# Mutating a nanobody against a HigA family antitoxin

The target is a HigA family addiction module antitoxin from Aminobacterium sp. MB27-C1.

Target sequence: MSNRKEKNMCKIEYDNILAFHPGFYLKELIEDMEITQDEFAKRLDISSKHLSEILSGKASVHEDVAMKLATVLGTSAGLWLNLQAKYNEKCEVIRSDRAELTSPQI

Starting nanobody (VHH): DVQLQASGGGSVQAGGSLRLSCVASQNISRYSLLGWYRQVPGSQRERVALILDNLPLYAGSVEGRFTISRDNAKNSIYLQMNNLKPEDSAVYYCRALSGGSYWGQGTQVTVSS

In silico complex, binder last:
Amino acid sequence: MSNRKEKNMCKIEYDNILAFHPGFYLKELIEDMEITQDEFAKRLDISSKHLSEILSGKASVHEDVAMKLATVLGTSAGLWLNLQAKYNEKCEVIRSDRAELTSPQI
Amino acid sequence: DVQLQASGGGSVQAGGSLRLSCVASQNISRYSLLGWYRQVPGSQRERVALILDNLPLYAGSVEGRFTISRDNAKNSIYLQMNNLKPEDSAVYYCRALSGGSYWGQGTQVTVSS
Repeated sequence: MSNRKEKNMCKIEYDNILAFHPGFYLKELIEDMEITQDEFAKRLDISSKHLSEILSGKASVHEDVAMKLATVLGTSAGLWLNLQAKYNEKCEVIRSDRAELTSPQI
Repeated sequence: DVQLQASGGGSVQAGGSLRLSCVASQNISRYSLLGWYRQVPGSQRERVALILDNLPLYAGSVEGRFTISRDNAKNSIYLQMNNLKPEDSAVYYCRALSGGSYWGQGTQVTVSS
């Protein structure tokens, strides 16, 4: 048991905190476009493995992918960067709460 | 899962405005993707506007004319439609995209030239 995962990395729920990775939104959009993930990766000009890691929440969306998403989807790059930042912030809150519950107060 | 009820459609002359409302049976804060779709008979349903968290995304044909918003306290999402054109005539549906969405009844929007 080397690495325990509690939930889908794209959607994490802990207590009353919900964290959505950009991959969660992308997965919904790809399904709505009725294309394969491999075809979407080709349009983005990234590897299918890299896209799969984003869609599962294992890889972050950085500026290069955000710009490619903006081009392919007709959004701003900032939208994707903001979604990633919000996910990271909520994940840090979750980690801090877990550490506090297992450690002495102050 | 969630029940969605859209309203606010009607008939208006070109250049006019309408505001659509969609009330959810559950707390919409648990849904990350909410939006409006439209369909003309015989055509595919098309995406009009989405809210990804608090960030709106619009179809190019409506950008600058339509505004999507949400009110978590009222479990509602809205679509403000300004400068309406005859090609905006359709049945409008709201949707929650994260699991179990129900397309329900739509609300008819008819724009006369």

The target's site is mostly helical. It combines aromatic and aliphatic residues (Phe20, Phe24, Tyr25, Leu29, Leu79, Leu83) with an acidic patch (Glu28, Glu31, Asp32), a basic Lys86 and the strand residues Lys11, Glu13 and Leu18.

All structures and binding changes here are computed predictions, not measurements. Each candidate is built from and compared with the best design so far, called the reference. Residues belong to the binder unless marked as the target's, and numbering is sequential rather than by an antibody scheme. CDR1 to CDR3 are the binder's recognition loops.

## Ser32 to Ala, Leu55 to Val, Leu97 to Lys, Gly99 to Arg

Q: Ser32 rests on target Phe20 and Tyr25, and Leu55 on target Leu79. Leu97 grazes target Glu28, while Gly99 has no steady partner. With these mutations, is the binder predicted to hold on as well as before?

A: No, less well. It cannot be placed confidently on the target, and no single mutation can be blamed.

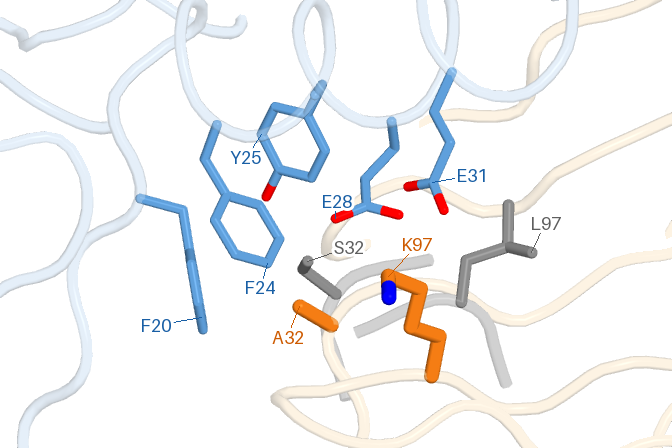
Ser32 to Ala and Leu97 to Lys, with old side chains gray, new ones orange, and target Phe20, Phe24, Tyr25, Glu28 and Glu31 blue. In every panel, a dashed line is a polar contact in that particular model; the text follows the consensus of the predictions, so the two can differ.

## Arg30 to His, Leu50 to Pro

Q: Arg30 in CDR1 brushes target Leu18, and Leu50 in CDR2 brushes target Leu29. What is the predicted effect of these mutations on binding?

A: Negative. No reliable pose emerges. Proline may distort the CDR2 backbone, but its effect is not isolated.

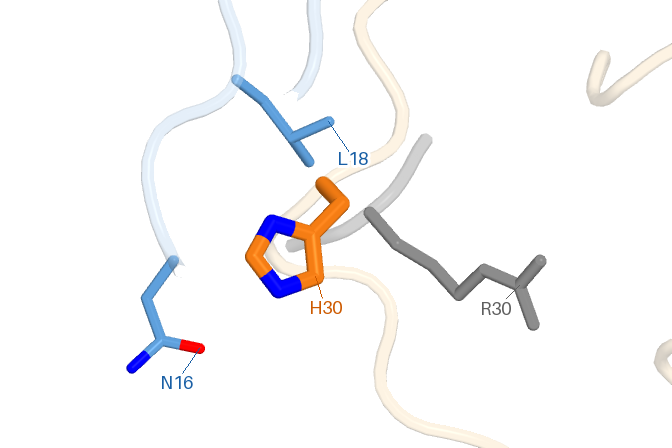
Arg30 to His, laid onto the reference pose, near target Asn16 and Leu18.

## Asn54 to Ser

Q: Asn54 in CDR2 makes no consistent contact. Is serine a gain, a loss or neutral for predicted binding?

A: Neutral, so the reference stays. Ser54 forms a hydrogen bond to target Lys86, which may do little more than replace bonds to water.

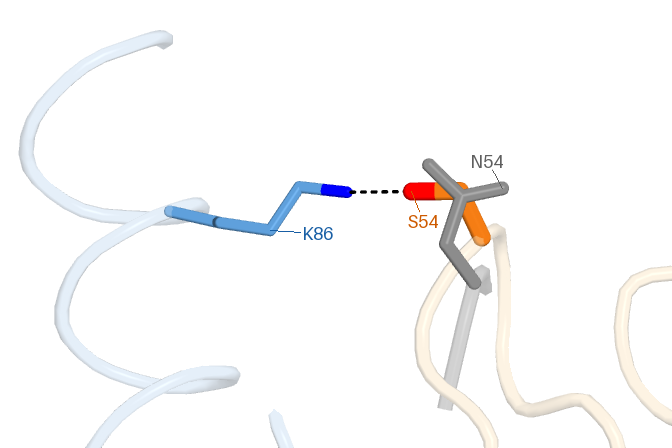
Asn54 to Ser beside target Lys86.

## Asp53 to Arg

Q: Asp53 in CDR2 lies against target Lys86 and forms a salt bridge with it. What is the net effect of arginine here?

A: A net loss in predicted binding, with the pose left uncertain. Reversing the charge probably turns attraction to the lysine into repulsion.

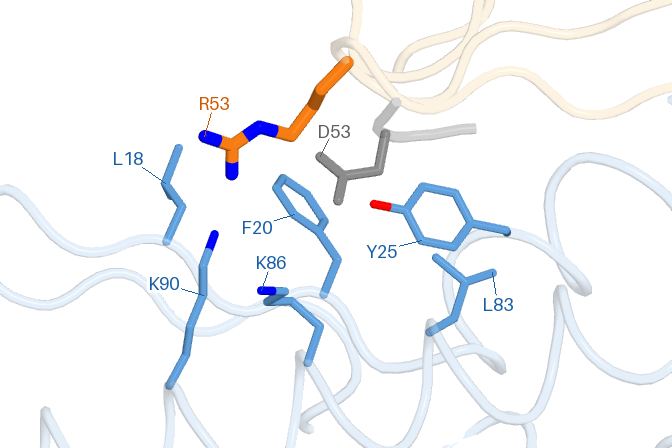
Asp53 to Arg near target Tyr25, Leu83, Lys86 and Lys90.

## Pro56 to Met, Leu97 to Thr

Q: Pro56 in CDR2 just reaches target Leu79, as Leu97 in CDR3 does target Glu28. Is this candidate expected to hold on as well as the reference?

A: Yes, about as well, and it is not kept. Met56 finds no steady partner, while Thr97 settles against target Phe24 and Glu28. The changes may be minor or may cancel.

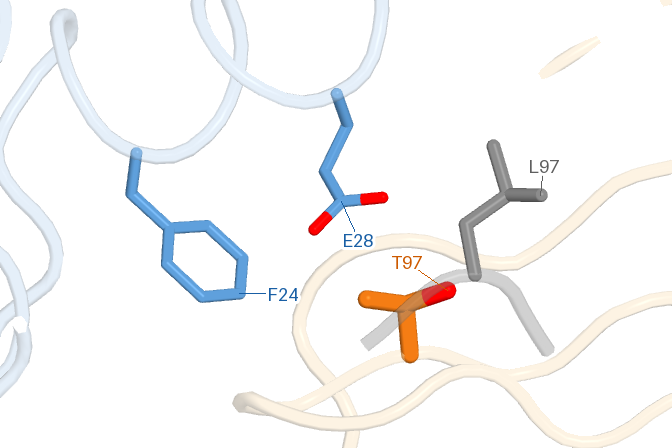
Leu97 to Thr beside target Phe24 and Glu28.

## Ser29 to Val, Arg95 to Asn

Q: Ser29 in CDR1 has no stable contact, and Arg95 in CDR3 skims target Asp32. How do the mutations affect modelled binding?

A: Negatively. The binder has no dependable placement. Removing a positive charge near the acidic patch is a plausible cause, though Val29 could contribute.

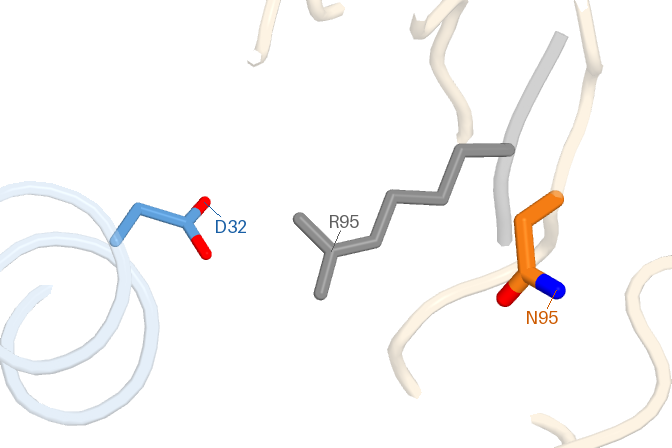
Arg95 to Asn near target Asp32.

## Leu50 to Met, Leu52 to Arg, Asp53 to Gly, Arg95 to Leu

Q: Leu52 sits on target Tyr25, and Asp53 pairs with target Lys86. Leu50 and Arg95 graze target Leu29 and Asp32, respectively. Is the prediction gain, loss or neutral?

A: Loss, without a trustworthy pose. The candidate removes a salt bridge partner and puts a charge at a hydrophobic contact, either of which could hurt.

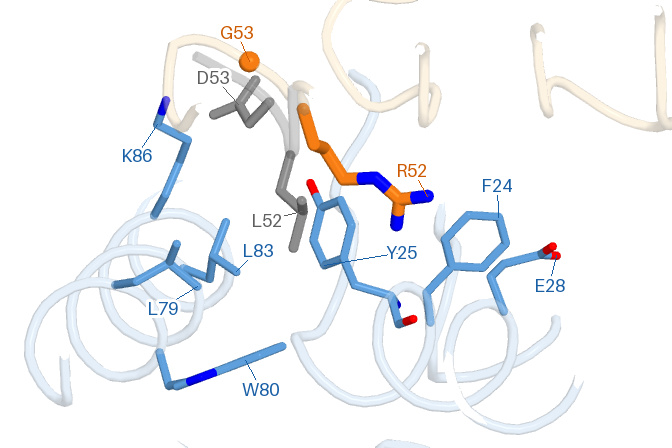
Leu52 to Arg and Asp53 to Gly, laid onto the reference pose, near target Tyr25, Leu83 and Lys86.

## Arg30 to Thr, Leu33 to Met, Leu52 to Phe, Ser98 to Gly

Q: Leu33 and Leu52 both lean on target Tyr25, Arg30 brushes target Leu18, and Ser98 lacks a regular partner. What is the net effect on computed binding?

A: Essentially none, so the reference stands. In a shifted pose, Phe52 meets target Tyr25, Leu29, Leu79 and Trp80, and Met33 meets target Glu28 and Leu29. Thr30 has no steady contact, and Gly98 skims target Phe20 and Tyr25. Leu55 leaves target Leu79, perhaps offsetting the new packing.

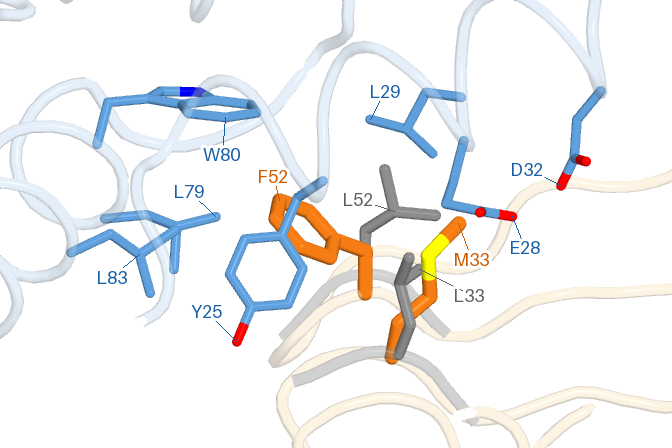
Leu52 to Phe and Leu33 to Met, with the old binder laid onto the new pose, near target Tyr25, Glu28, Leu29, Leu79 and Trp80.

## Leu52 to Gly

Q: Leu52 in CDR2 presses on target Tyr25. Is the binder predicted to hold on as well without that side chain?

A: No, less well, and its position becomes uncertain. Since phenylalanine is tolerated in the previous candidate, hydrophobic bulk probably matters here.

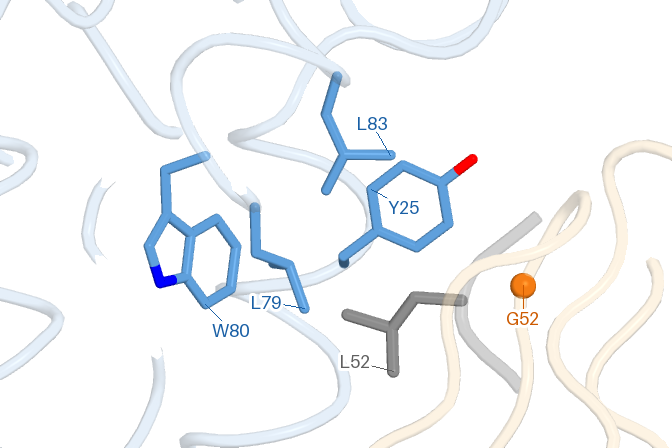
Leu52 to Gly, laid onto the reference pose, near target Tyr25, Leu79, Trp80 and Leu83.

## Ser32 to Ala, Leu55 to Phe

Q: Ser32 in CDR1 contacts target Phe20 and Tyr25, and Leu55 in CDR2 contacts target Leu79. What is the predicted effect on binding?

A: Positive, and this becomes the reference. Ala32 adds target Phe24 to its contacts, while Phe55 adds target Asn82 and Leu83. Losing a hydroxyl may suit the aromatic cluster, and a ring can cover more surface, but neither mutation is tested alone.

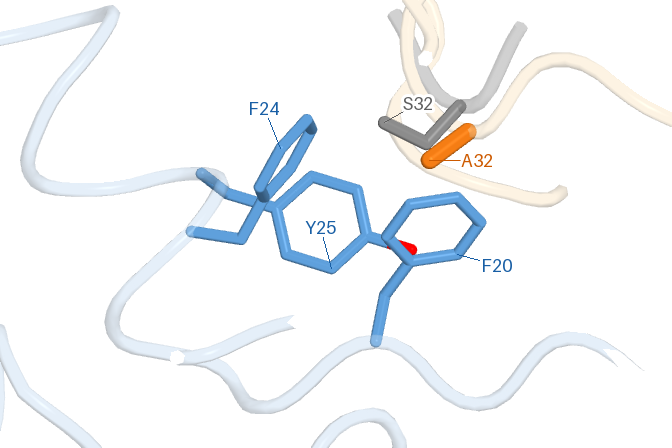
Ser32 to Ala among target Phe20, Phe24 and Tyr25.

## Leu97 to Lys

Q: Leu97 in CDR3 makes only glancing contact with target Glu28. Is lysine a gain, a loss or neutral for modelled binding?

A: A gain, and it is carried forward. Lys97 lies along target Glu28 and forms salt bridges with it and target Glu31, so complementary charge is the likely reason. Ala32 and Lys97 both appear in the first candidate, which suggests its trouble lies with Val55, Arg99 or the combination.

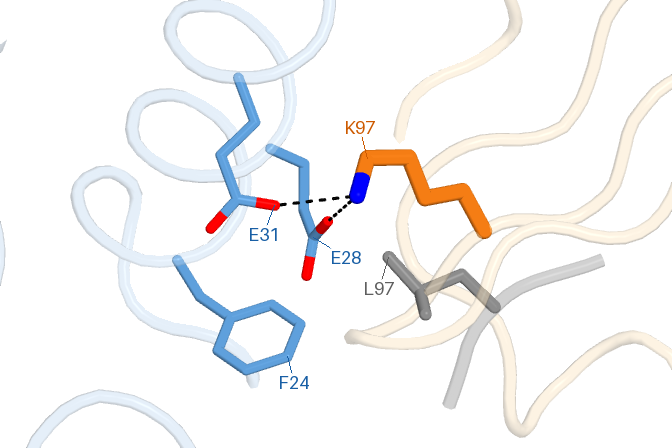
Leu97 to Lys beside target Phe24, Glu28 and Glu31.

## Ala32 to Met

Q: Ala32 nestles among target Phe20, Phe24 and Tyr25. What is the net effect of methionine?

A: A large net loss in predicted binding. Met32 touches the same rings, but Leu52 leaves target Leu83, Lys97 loses target Glu31, and Gly99 loses a backbone hydrogen bond to target Glu28. Arg47 and Arg95 gain contacts with target Leu29 and Glu28, respectively. The longer side chain probably crowds a spot suited to a small one.

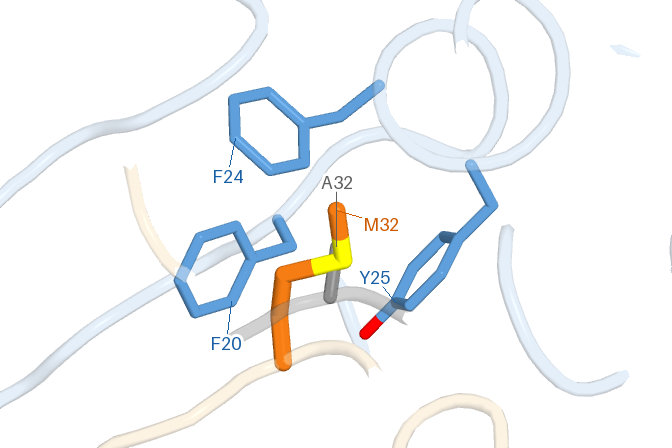
Ala32 to Met among target Phe20, Phe24 and Tyr25.

## Gly99 to Leu

Q: In CDR3, the Gly99 backbone hydrogen-bonds to target Glu28. Is the leucine candidate expected to hold on as well?

A: No, less well. Leu99 rests on target Lys11 instead. Arg95 trades its salt bridge from target Asp32 to Glu28, and Lys97 loses target Glu31. Framework Gln44 and Arg47 gain contacts, but the loop, with its present neighbours, seems to accommodate leucine poorly.

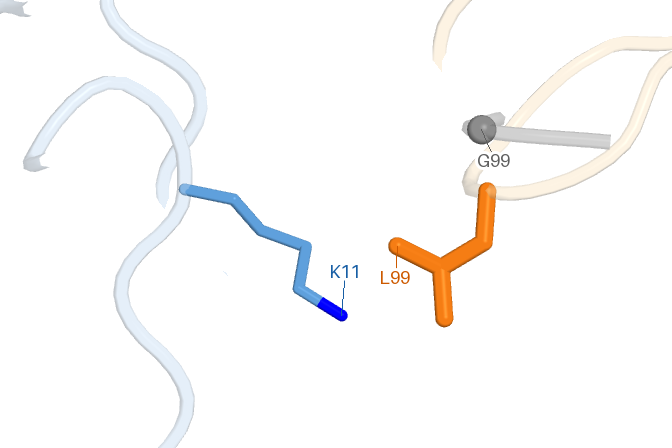
Gly99 to Leu near target Lys11, with the old binder laid onto the new pose.

## Leu33 to Met, Leu52 to Ile, Phe55 to Pro, Ser98 to Leu

Q: Leu33 now contacts target Glu28 and Leu29, and Leu52 target Tyr25 and Leu83. Phe55 meets target Asn82 and Leu83, and Ser98 target Phe24. Briefly, what is the predicted effect on binding?

A: Strongly negative, with no convincing pose. Proline removes an aromatic ring and may distort CDR2, but all three loops change together, leaving the cause open.

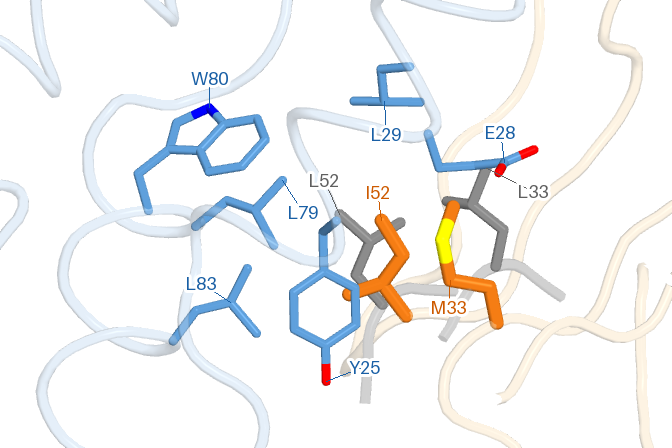
Leu52 to Ile and Leu33 to Met near target Tyr25, Glu28, Leu29 and Leu83.

## Ser98 to Gly

Q: Ser98 in CDR3 lies against target Phe24. Is glycine a gain, a loss or neutral for computed binding?

A: A loss. Gly98 only grazes target Glu28, and Leu52 leaves target Leu83, although Asp53 gains target Tyr25. In this version of the loop, the lost packing apparently goes uncompensated.

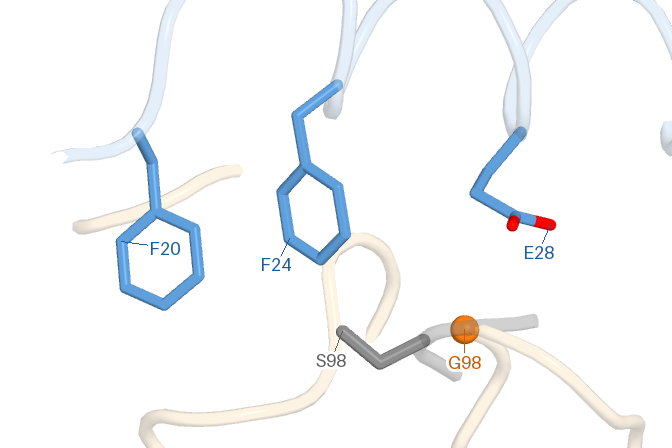
Ser98 to Gly near target Phe20, Phe24 and Glu28.

## Phe55 to Leu, Gly99 to Ser

Q: Phe55 covers target Asn82 and Leu83, while Gly99 bonds through its backbone to target Glu28. What is the net effect of mutating both?

A: A large net loss in predicted binding. Leu55 returns to target Leu79, Ser99 merely brushes target Lys11, and Lys97 loses its bridge to target Glu31. Reduced packing and lost polar contacts may both contribute.

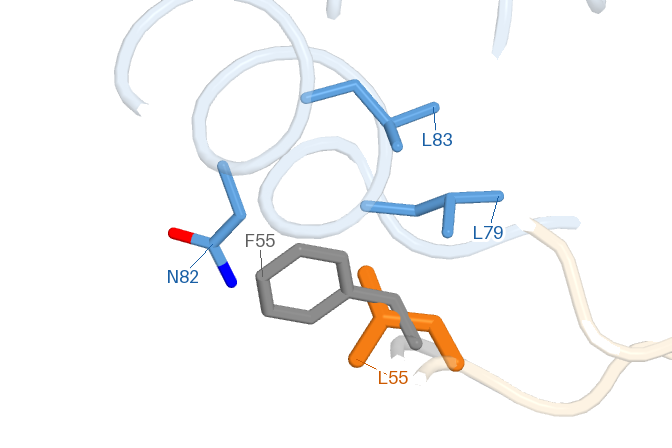
Phe55 to Leu beside target Leu79, Asn82 and Leu83.

## Ser29 to Ala, Leu50 to Phe, Ser98 to Asp, Gly99 to Ser

Q: Ser29 skims target Leu18 and Phe20, and Leu50 target Leu29. Ser98 rests on target Phe24, and Gly99 bonds to target Glu28. Is this candidate predicted to hold on as well?

A: No, far less well. Ala29 keeps its light contacts and Phe50 settles on target Leu29, but Asp98 and Ser99 only graze target Glu28, and Leu52 loses target Leu83. Repulsion between Asp98 and the acidic patch is one possible cause. Ser99, shared with the previous candidate, is another.

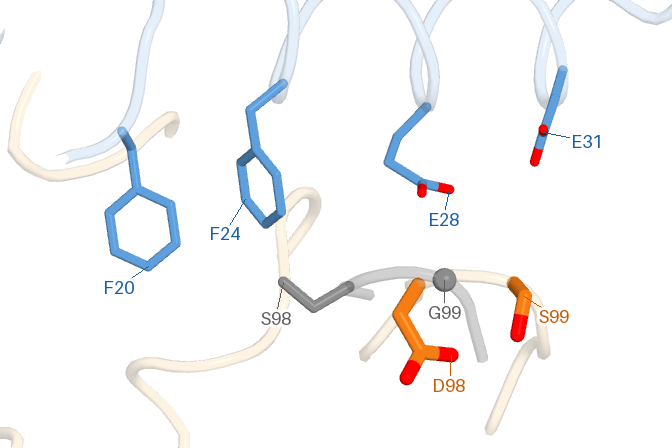
Ser98 to Asp and Gly99 to Ser near target Phe20, Phe24, Glu28 and Glu31.

## Leu33 to Ile, Ser98 to Gly, Gly99 to Leu, Ser101 to Asp

Q: Leu33 contacts target Glu28 and Leu29, Ser98 target Phe24, and Gly99 target Glu28. Ser101 in CDR3 has no steady partner. What is the predicted effect on binding?

A: Positive, and all four mutations are kept. The pose shifts, placing Ile33 against target Phe24, Tyr25 and Glu28. Leu99 makes a backbone hydrogen bond to target Lys11 and rests on target Glu13 and Leu18. Gly98 makes only light contacts, and Asp101 no steady ones.

Elsewhere, Tyr37 gains a hydrogen bond to target Glu28, and Asp53 gains packing on target Tyr25 and Leu83. Leu52 loses target Leu83, and Phe55 loses target Asn82 and Leu83.

Gly98 and Leu99 each lower predicted binding alone, so context matters. Glycine's flexibility may let the leucine reach the target's strands, though Ile33 or Asp101 could also be responsible.

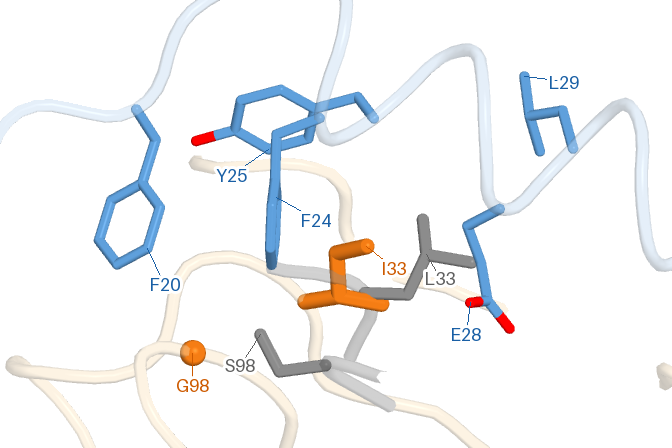
Leu33 to Ile and Ser98 to Gly near target Phe20, Phe24, Tyr25, Glu28 and Leu29.

## The final design

The best design combines Ser32 to Ala, Leu33 to Ile, Leu55 to Phe, Leu97 to Lys, Ser98 to Gly, Gly99 to Leu and Ser101 to Asp. Its interface is modelled with confidence, and its predicted binding is far better than the starting design's.

Final sequence: DVQLQASGGGSVQAGGSLRLSCVASQNISRYAILGWYRQVPGSQRERVALILDNFPLYAGSVEGRFTISRDNAKNSIYLQMNNLKPEDSAVYYCRAKGLGDYWGQGTQVTVSS

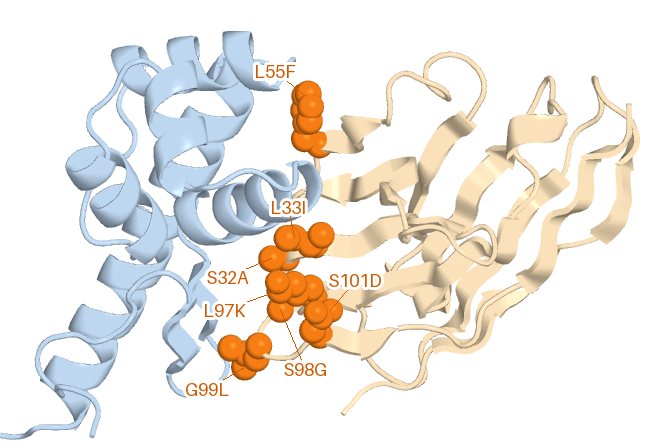
The final complex, with the target pale blue, the binder pale orange and side chains that differ from the start as orange spheres.

## What this target wants

At the target's aromatic cluster of Phe20, Phe24 and Tyr25, the predictions favor a small residue at binder position 32, supported by hydrophobic side chains at 33 and 52. Phenylalanine at 55, near target Leu79, also appears favored, though it is never tested alone.

Around that core, they favor complementary charges and hydrogen bonds. Asp53 pairs with target Lys86, Arg95 and Lys97 with target Glu28, and Arg30 with target Glu13. From the framework, Arg47 pairs with target Asp32, while Tyr37 bonds to target Glu28 and Asp32. Leu99 extends the interface to the target's strands, but is favored only alongside Ile33, Gly98 and Asp101.

The predictions argue against bulk at 32, removing the side chain at 52, reversing the charge at 53, and introducing Gly98 or Leu99 alone. Proline at 50 or 55, aspartate at 98, serine at 99 and loss of Arg95 are also suspect, though that evidence comes only from combined mutations.